Researcher: The target is ribosome-binding factor A from Enterobacterales: MVDYLYRQLKIANELKRQISNILQQNISDPRINKFITVTDLLILKDLSFAKIFIMLPYKEEISNNLKETIHYLNNTTGYIRYILKKRILLHNIPKLIFYPDFSLERGRYISNIIKNILKKNM

The starting nanobody, numbered sequentially, is: DVQLVESGGGLVQAGGSLRLSCAASGFHFELDYMYWGRQAPGKGREWVSGISATGSSRAYASSVKGRFTISRDNAKNTLYLQMNNLKPEDTALYYCAKLELIDGGYEIYWGQGTQVTVSS

In silico complex, binder last:
């Protein structure tokens, strides 16, 4: 039990570190803010799948830039996994899905996003 | 298939308490941020509270802060909302929710809701 959780945490931390580097150094789209911050990485016990949480500088997060960044990254996971294969000794690199970090310290952002979705669907 | 099923609503007098539950299935609950929202009669749906995937971070709308407590049990795939010191303005249909990724970004997936009615 403990050894399994320790290994999972070590792999998650290494993936987080490498993905942060890839996003900073290997993403060249001029519309994408290069100051993307990976705030969390959560991985399944079997290591088949990982969620990566990101945030942008405050001004970028309340615009369409966050949504566009998430869309772009989720269409770039093959390239990211290709780079990860060269850097990390894992049998299989997990499938990656990027999510916005709606940090709960920023509950006002969550309220505004919900309000905007509800207005559009009204 | 993602399912979110709320329960625990009912009729309660002002000052009373209720505990809402949300049973989740069809996704990796332990990897998702979860939210409560509500819709009062004649009003739009509003955010009430949110909780991180591990439960380490929690947030509340100003109108419920100090009275409501969000929690989760990842072993049971269940989200909770403890509501204390209820007021008539808390009367609403309460929904649990999660973000869903879609082509072009993300959307909110909502459960069917559970009715909370607070009488004076």
């Amino acid at each position: 039990m403990v050894d399994y959780l320790y290994r999972q945490l070590k792999i998650a931390n290494e993936l987080k570190r490498q993905i942060s580097n890839i996003l900073q150094q290997n993403i060249s789209d001029p519309r994408i803010n290069k100051f993307i911050t990976v705030t969390d990485l959560l991985i399944l016990k079997d290591l088949s799948f990982a969620k990566i949480f990101i945030m942008l500088p405050y001004k970028e997060e309340i615009s369409n830039n966050l949504k566009e960044t998430i869309h772009y990254l989720n269409n770039t996971t093959g390239y990211i996994r290709y780079i990860l294969k060269k850097r990390i000794l894992l049998h299989n690199i997990p499938k990656l899905i990027f999510y916005p970090d709606f940090s709960l310290e920023r509950g006002r952002y969550i309220s505004n996003i919900i309000k905007n979705i509800l207005k559009k669907n009204m | 298939d993602v399912q979110l099923v709320e329960s625990g609503g009912g009729l309660v007098q002002a000052g009373g308490s209720l505990r809402l539950s949300c049973a989740a299935s069809g996704f990796h609950f332990e990897l998702d941020y979860m939210y409560w929202g509500r819709q009062a009669p004649g009003k739009g749906r509003e955010w009430v509270s949110g909780i991180s995937a591990t439960g380490s971070s929690r947030a509340y709308a100003s109108s419920v802060k100090g009275r409501f407590t969000i929690s989760r049990d990842n072993a049971k795939n269940t989200l909770y909302l403890q509501m204390n010191n209820l007021k008539p303005e808390d009367t609403a249909l309460y929904y649990c929710a999660k973000l869903e990724l879609i082509d072009g970004g993300y959307e909110i997936y909502w459960g069917q809701g559970t009715q909370v009615t607070v009488s004076s």

Modeller: All structures and outcomes here are computed predictions, untested by experiment.

Researcher: What does Tyr33Trp/Tyr35Phe/Gly104His do to the nanobody in the first round?

Modeller: It scores about level with the start, which remains our reference, the best design so far. In CDR1, the larger Trp33 keeps the contact with target Phe53 and adds Phe102 and Ser103, while position 35 loses target Ile110. In CDR3, His104 rests against target His71, which glycine only grazed. Gains and losses may cancel.

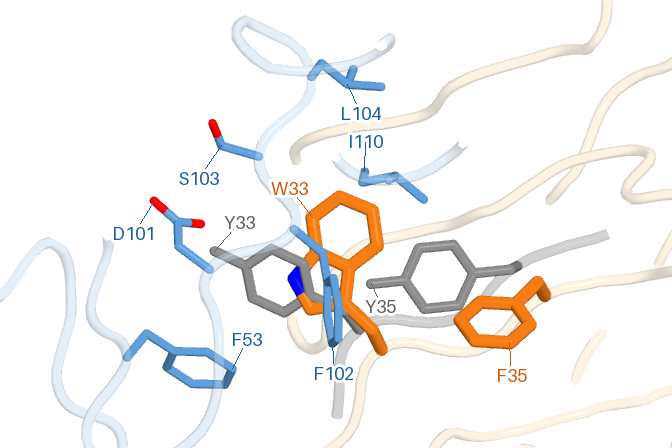
Tyr33Trp/Tyr35Phe near target Phe53, Phe102, Ser103 and Ile110, with old side chains gray, new ones orange and target residues blue. In every panel, a dashed line is a polar contact in that particular model; the text follows the consensus of the predictions, so the two can differ.

Researcher: And Leu31Thr/Tyr33Ser/Ser57Tyr?

Modeller: That is a poorer predicted binder, with no reliable placement on the target. In the reference, Leu31 touches target Leu42, Leu44, Phe49 and Lys51, Tyr33 meets target Phe53, and Ser57 in CDR2 meets target Leu104. Small polar residues in CDR1 probably cover that largely hydrophobic patch less well, though Tyr57 could share the blame.

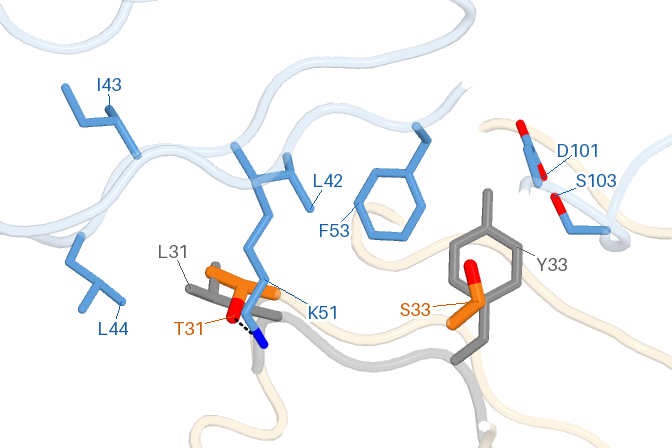
Leu31Thr/Tyr33Ser beside target Leu42, Leu44, Lys51 and Phe53.

Researcher: How does Ala53Met fare?

Modeller: The calculation disfavors it. Ala53, in CDR2, just brushes target Leu42, and with methionine the binding arrangement becomes uncertain. There may be too little room for a long side chain.

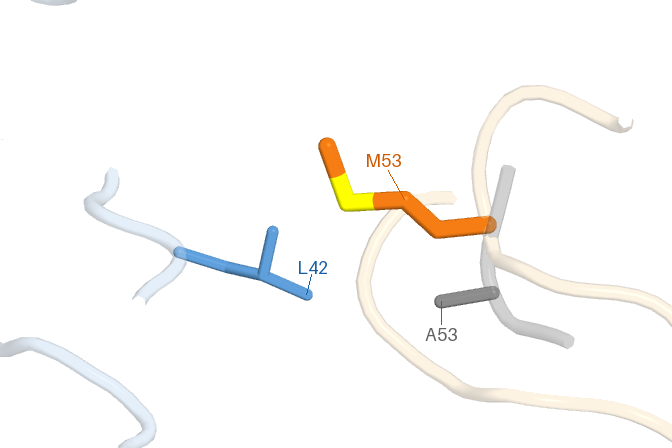
Ala53Met beside target Leu42.

Researcher: What about Leu31Phe/Arg58Met/Gly105Val?

Modeller: Together they are predicted to be harmless, without displacing the reference. Phe31 keeps target Leu42 and Leu44, trades Phe49 for Ile43, and hydrogen-bonds through its backbone to target Lys51. Binder positions 58 and 105 hardly reach the target before or after, which may explain their tolerance.

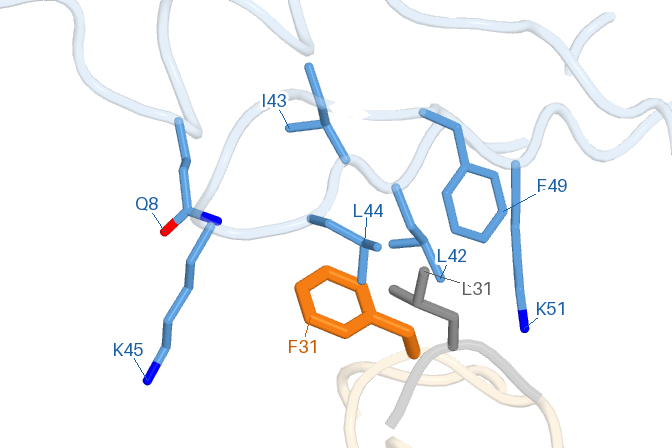
Leu31Phe among target Leu42, Ile43, Leu44, Phe49 and Lys51.

Researcher: What happens with Ala53Leu?

Modeller: It scores below the reference. Alanine's glancing contact with target Leu42 gives way to a complex that cannot be modelled with confidence. Leucine and methionine are both hydrophobic but bulkier than alanine, which suggests a size limit.

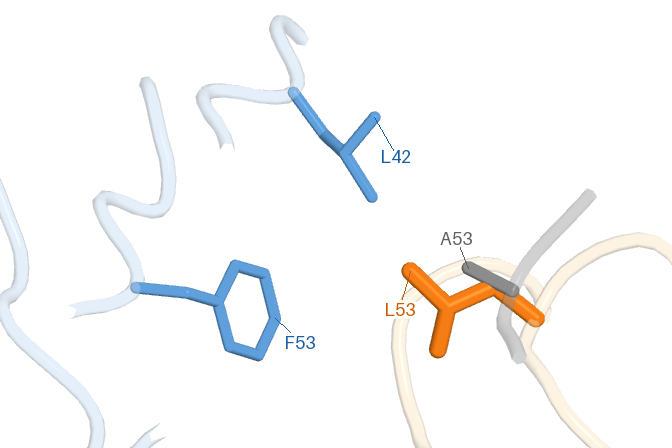
Ala53Leu near target Leu42 and Phe53.

Researcher: And Asp103Asn, in CDR3?

Modeller: The calculation is indifferent. Either residue only skims target His71, so the negative charge seems dispensable. The reference keeps aspartate.

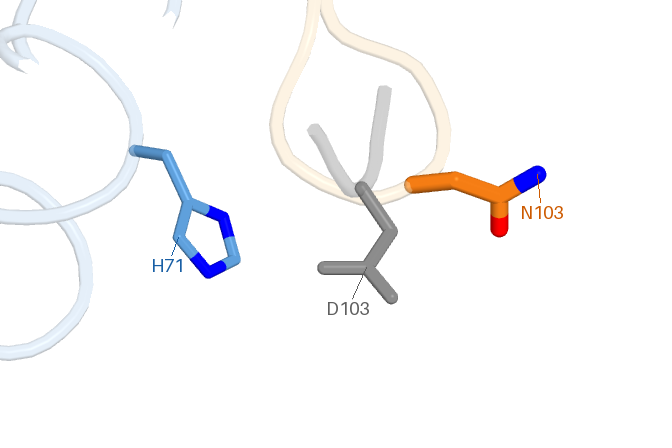
Asp103Asn beside target His71.

Researcher: How does Leu31Tyr compare?

Modeller: It scores about the same, so leucine stays. Tyr31 retains target Leu44 and Lys51 and gives up Leu42 and Phe49, but hydrogen-bonds to the backbone of target Lys45 and, through its own backbone, to Lys51. Polar contacts may compensate for lost packing, although contacts also change elsewhere.

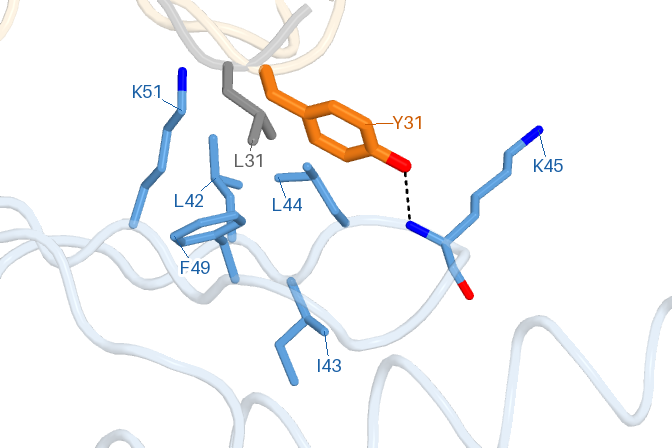
Leu31Tyr among target Leu42, Leu44, Lys45, Phe49 and Lys51.

Researcher: What does the round with Leu99Val give?

Modeller: A far better predicted binder, which becomes the reference. Leucine at this CDR3 position touched only target Phe102, whereas the shorter valine meets Tyr99, Pro100 and Phe102. Binder Tyr33 gains a hydrogen bond to target Asp40 and contact with Asp101. Binder Tyr35 leaves target Ile110 and hydrogen-bonds to the backbone of Phe102. The compact side chain plausibly lets CDR1 and CDR3 settle more snugly against the target.

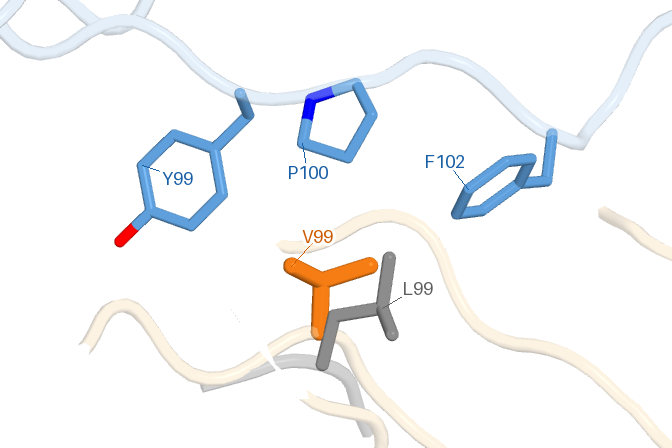
Leu99Val beside target Tyr99, Pro100 and Phe102.

Researcher: With Val99 in place, what does Ile108Trp do?

Modeller: It is predicted to be helpful and is carried forward. In the reference, this CDR3 isoleucine touches target Phe102 and Ile117. Tryptophan keeps both and reaches Ile110 and Ile114 on the target helix, although binder Val99 loses target Tyr99. The broad ring probably covers more of the helix's hydrophobic face.

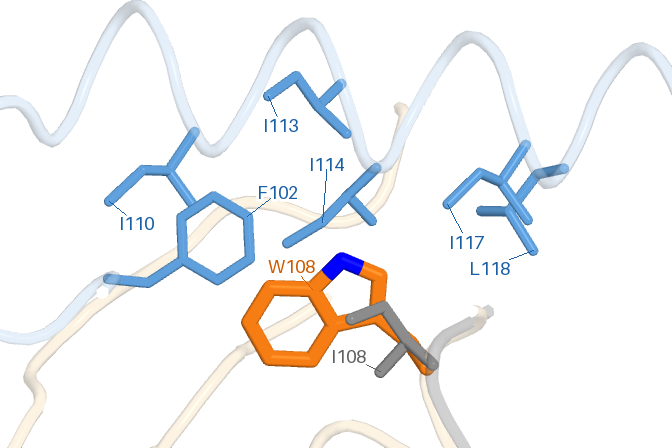
Ile108Trp among target Phe102, Ile110, Ile114 and Ile117.

Researcher: And Leu101Val/Gly105Asp/Tyr106Phe, all in CDR3?

Modeller: This set scores above the reference and replaces it. Val101 keeps target Tyr99 and adds Ile97. Asp105 lies against target His71 and hydrogen-bonds to it, where glycine made little contact. Phe106 retains tyrosine's target partners, Leu66, Lys67, Ile70, Pro100 and Phe102, adding Ile117 and a backbone hydrogen bond to Lys67. Nearby, binder Glu107 gains a salt bridge with target Lys67. Both hydrophobic and polar fit may improve, but no single substitution can take the credit.

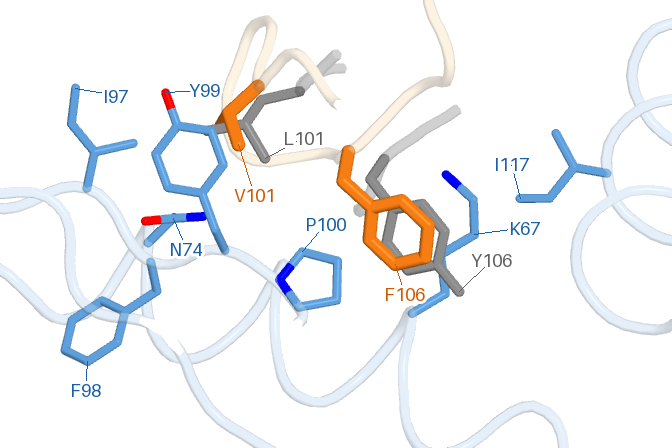
Leu101Val/Tyr106Phe near target Lys67, Ile97, Tyr99, Pro100 and Ile117.

Researcher: What comes of Ser57Lys?

Modeller: It is predicted to be harmless, but is not kept. Serine scarcely reaches target Ser103 and Leu104, while lysine forms a salt bridge with target Asp101. The cost of taking charged groups away from water may offset their attraction.

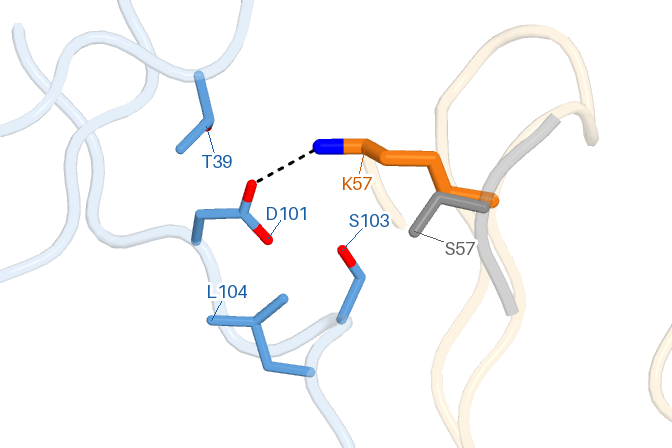
Ser57Lys near target Asp101, Ser103 and Leu104.

Researcher: How about Ile51Leu/Phe106Arg/Glu107Gln?

Modeller: That is a far poorer predicted binder, and its position on the target is unresolved. Binder Ile51 had only marginal contact with target Ser103. Phe106, however, occupied a mostly hydrophobic pocket, and Glu107 bonded to target Lys67 and Asn121. Arginine's charge probably suits that pocket badly, and glutamine cannot form a salt bridge, but this round does not separate the effects.

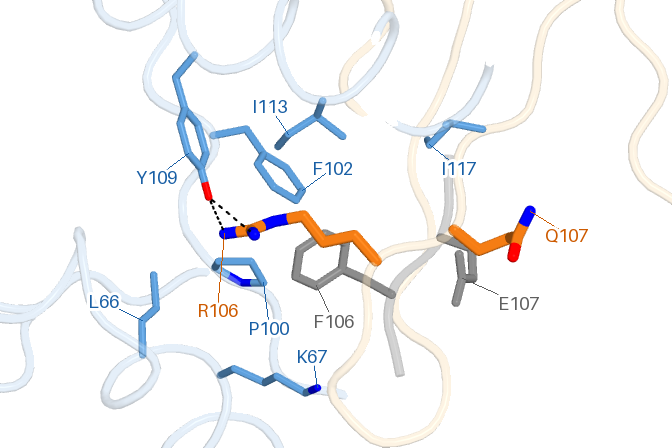
Phe106Arg/Glu107Gln near target Leu66, Lys67, Pro100, Phe102 and Ile117.

Researcher: And Tyr35Phe/Asp105Ser/Glu107Leu?

Modeller: The calculation strongly disfavors it. Phe35 still touches target Phe102 but lacks the hydroxyl that bonded to its backbone. Ser105 loses target His71, Leu107 loses target Lys67 and Asn121, and the nanobody shifts. Removing these polar links together is the likely cause. Tyr35Phe was tolerated in the first round, but with different partners and before that hydrogen bond had appeared.

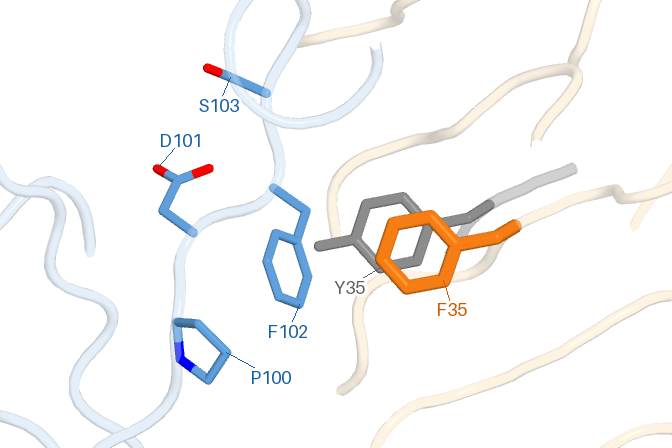
Tyr35Phe beside target Pro100, Asp101, Phe102 and Ser103.

Researcher: What does Asp32Asn do in CDR1?

Modeller: It scores level with the reference, which stands. A hydrogen bond replaces the salt bridge to target Lys51, so a neutral polar partner appears sufficient. Binder Glu107 also loses its salt bridge with target Lys67, suggesting that this pairing is not essential by itself.

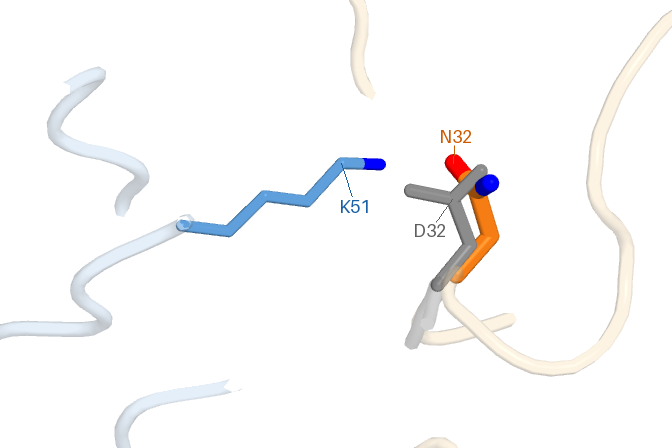
Asp32Asn beside target Lys51.

Researcher: And Phe106Leu?

Modeller: That substitution is predicted to be harmful. Leucine keeps target Lys67, Ile70 and Pro100 but loses Leu66, Phe102, Ile117 and the backbone hydrogen bond to Lys67. Its CDR3 neighbors lose contacts too, despite gains elsewhere. Hydrophobicity alone seems insufficient, since the pocket apparently needs an aromatic ring's reach.

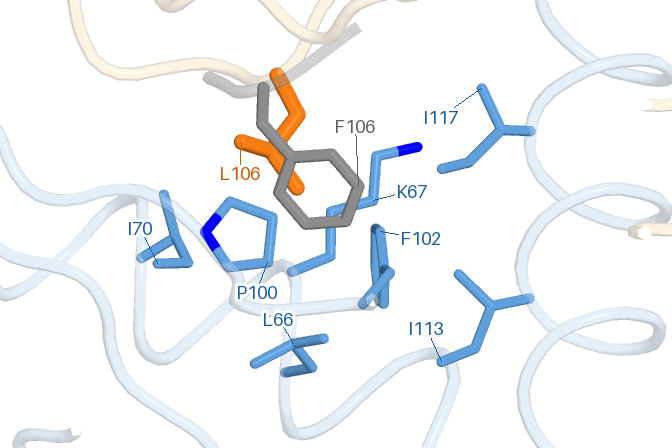
Phe106Leu among target Leu66, Lys67, Ile70, Pro100, Phe102 and Ile117.

Researcher: Which design ranks highest overall?

Modeller: The one carrying Leu99Val/Leu101Val/Gly105Asp/Tyr106Phe/Ile108Trp, a far better predicted binder than the start: DVQLVESGGGLVQAGGSLRLSCAASGFHFELDYMYWGRQAPGKGREWVSGISATGSSRAYASSVKGRFTISRDNAKNTLYLQMNNLKPEDTALYYCAKVEVIDGDFEWYWGQGTQVTVSS

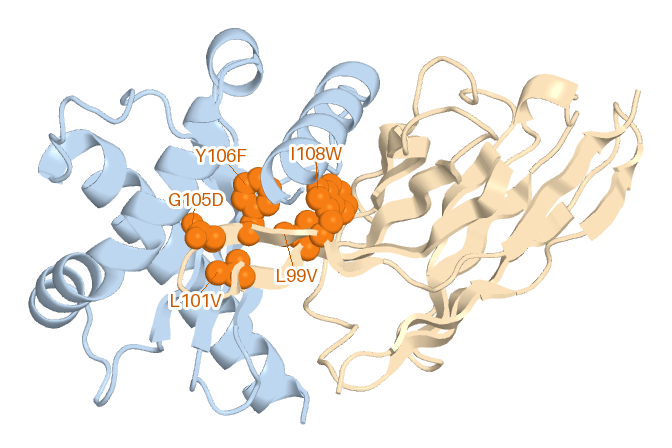
The final complex, with the target pale blue, the binder pale orange and side chains that differ from the start as orange spheres.

Researcher: So what does this target want from a binder?

Modeller: The predictions favor a closely fitted hydrophobic CDR3 around target Phe102. That means compact valine at binder position 99, an aromatic ring at 106, and tryptophan at 108 against the target helix. Val101 and Asp105 are favored as part of a set with Phe106.

Around that core, the favored design has Tyr33 bonding to target Asp40, Tyr35 to the backbone of target Phe102, Asp105 to target His71, and Glu107 to target Lys67 and Asn121. Binder position 31 accepts leucine or an aromatic residue, and 32 accepts aspartate or asparagine.

The predictions argue against bulk at binder position 53, leucine or probably a charge at 106, shrinking 31 and 33 together, and stripping the polar contacts from 35, 105 and 107 at once. An extra salt bridge at 57 brings no predicted gain.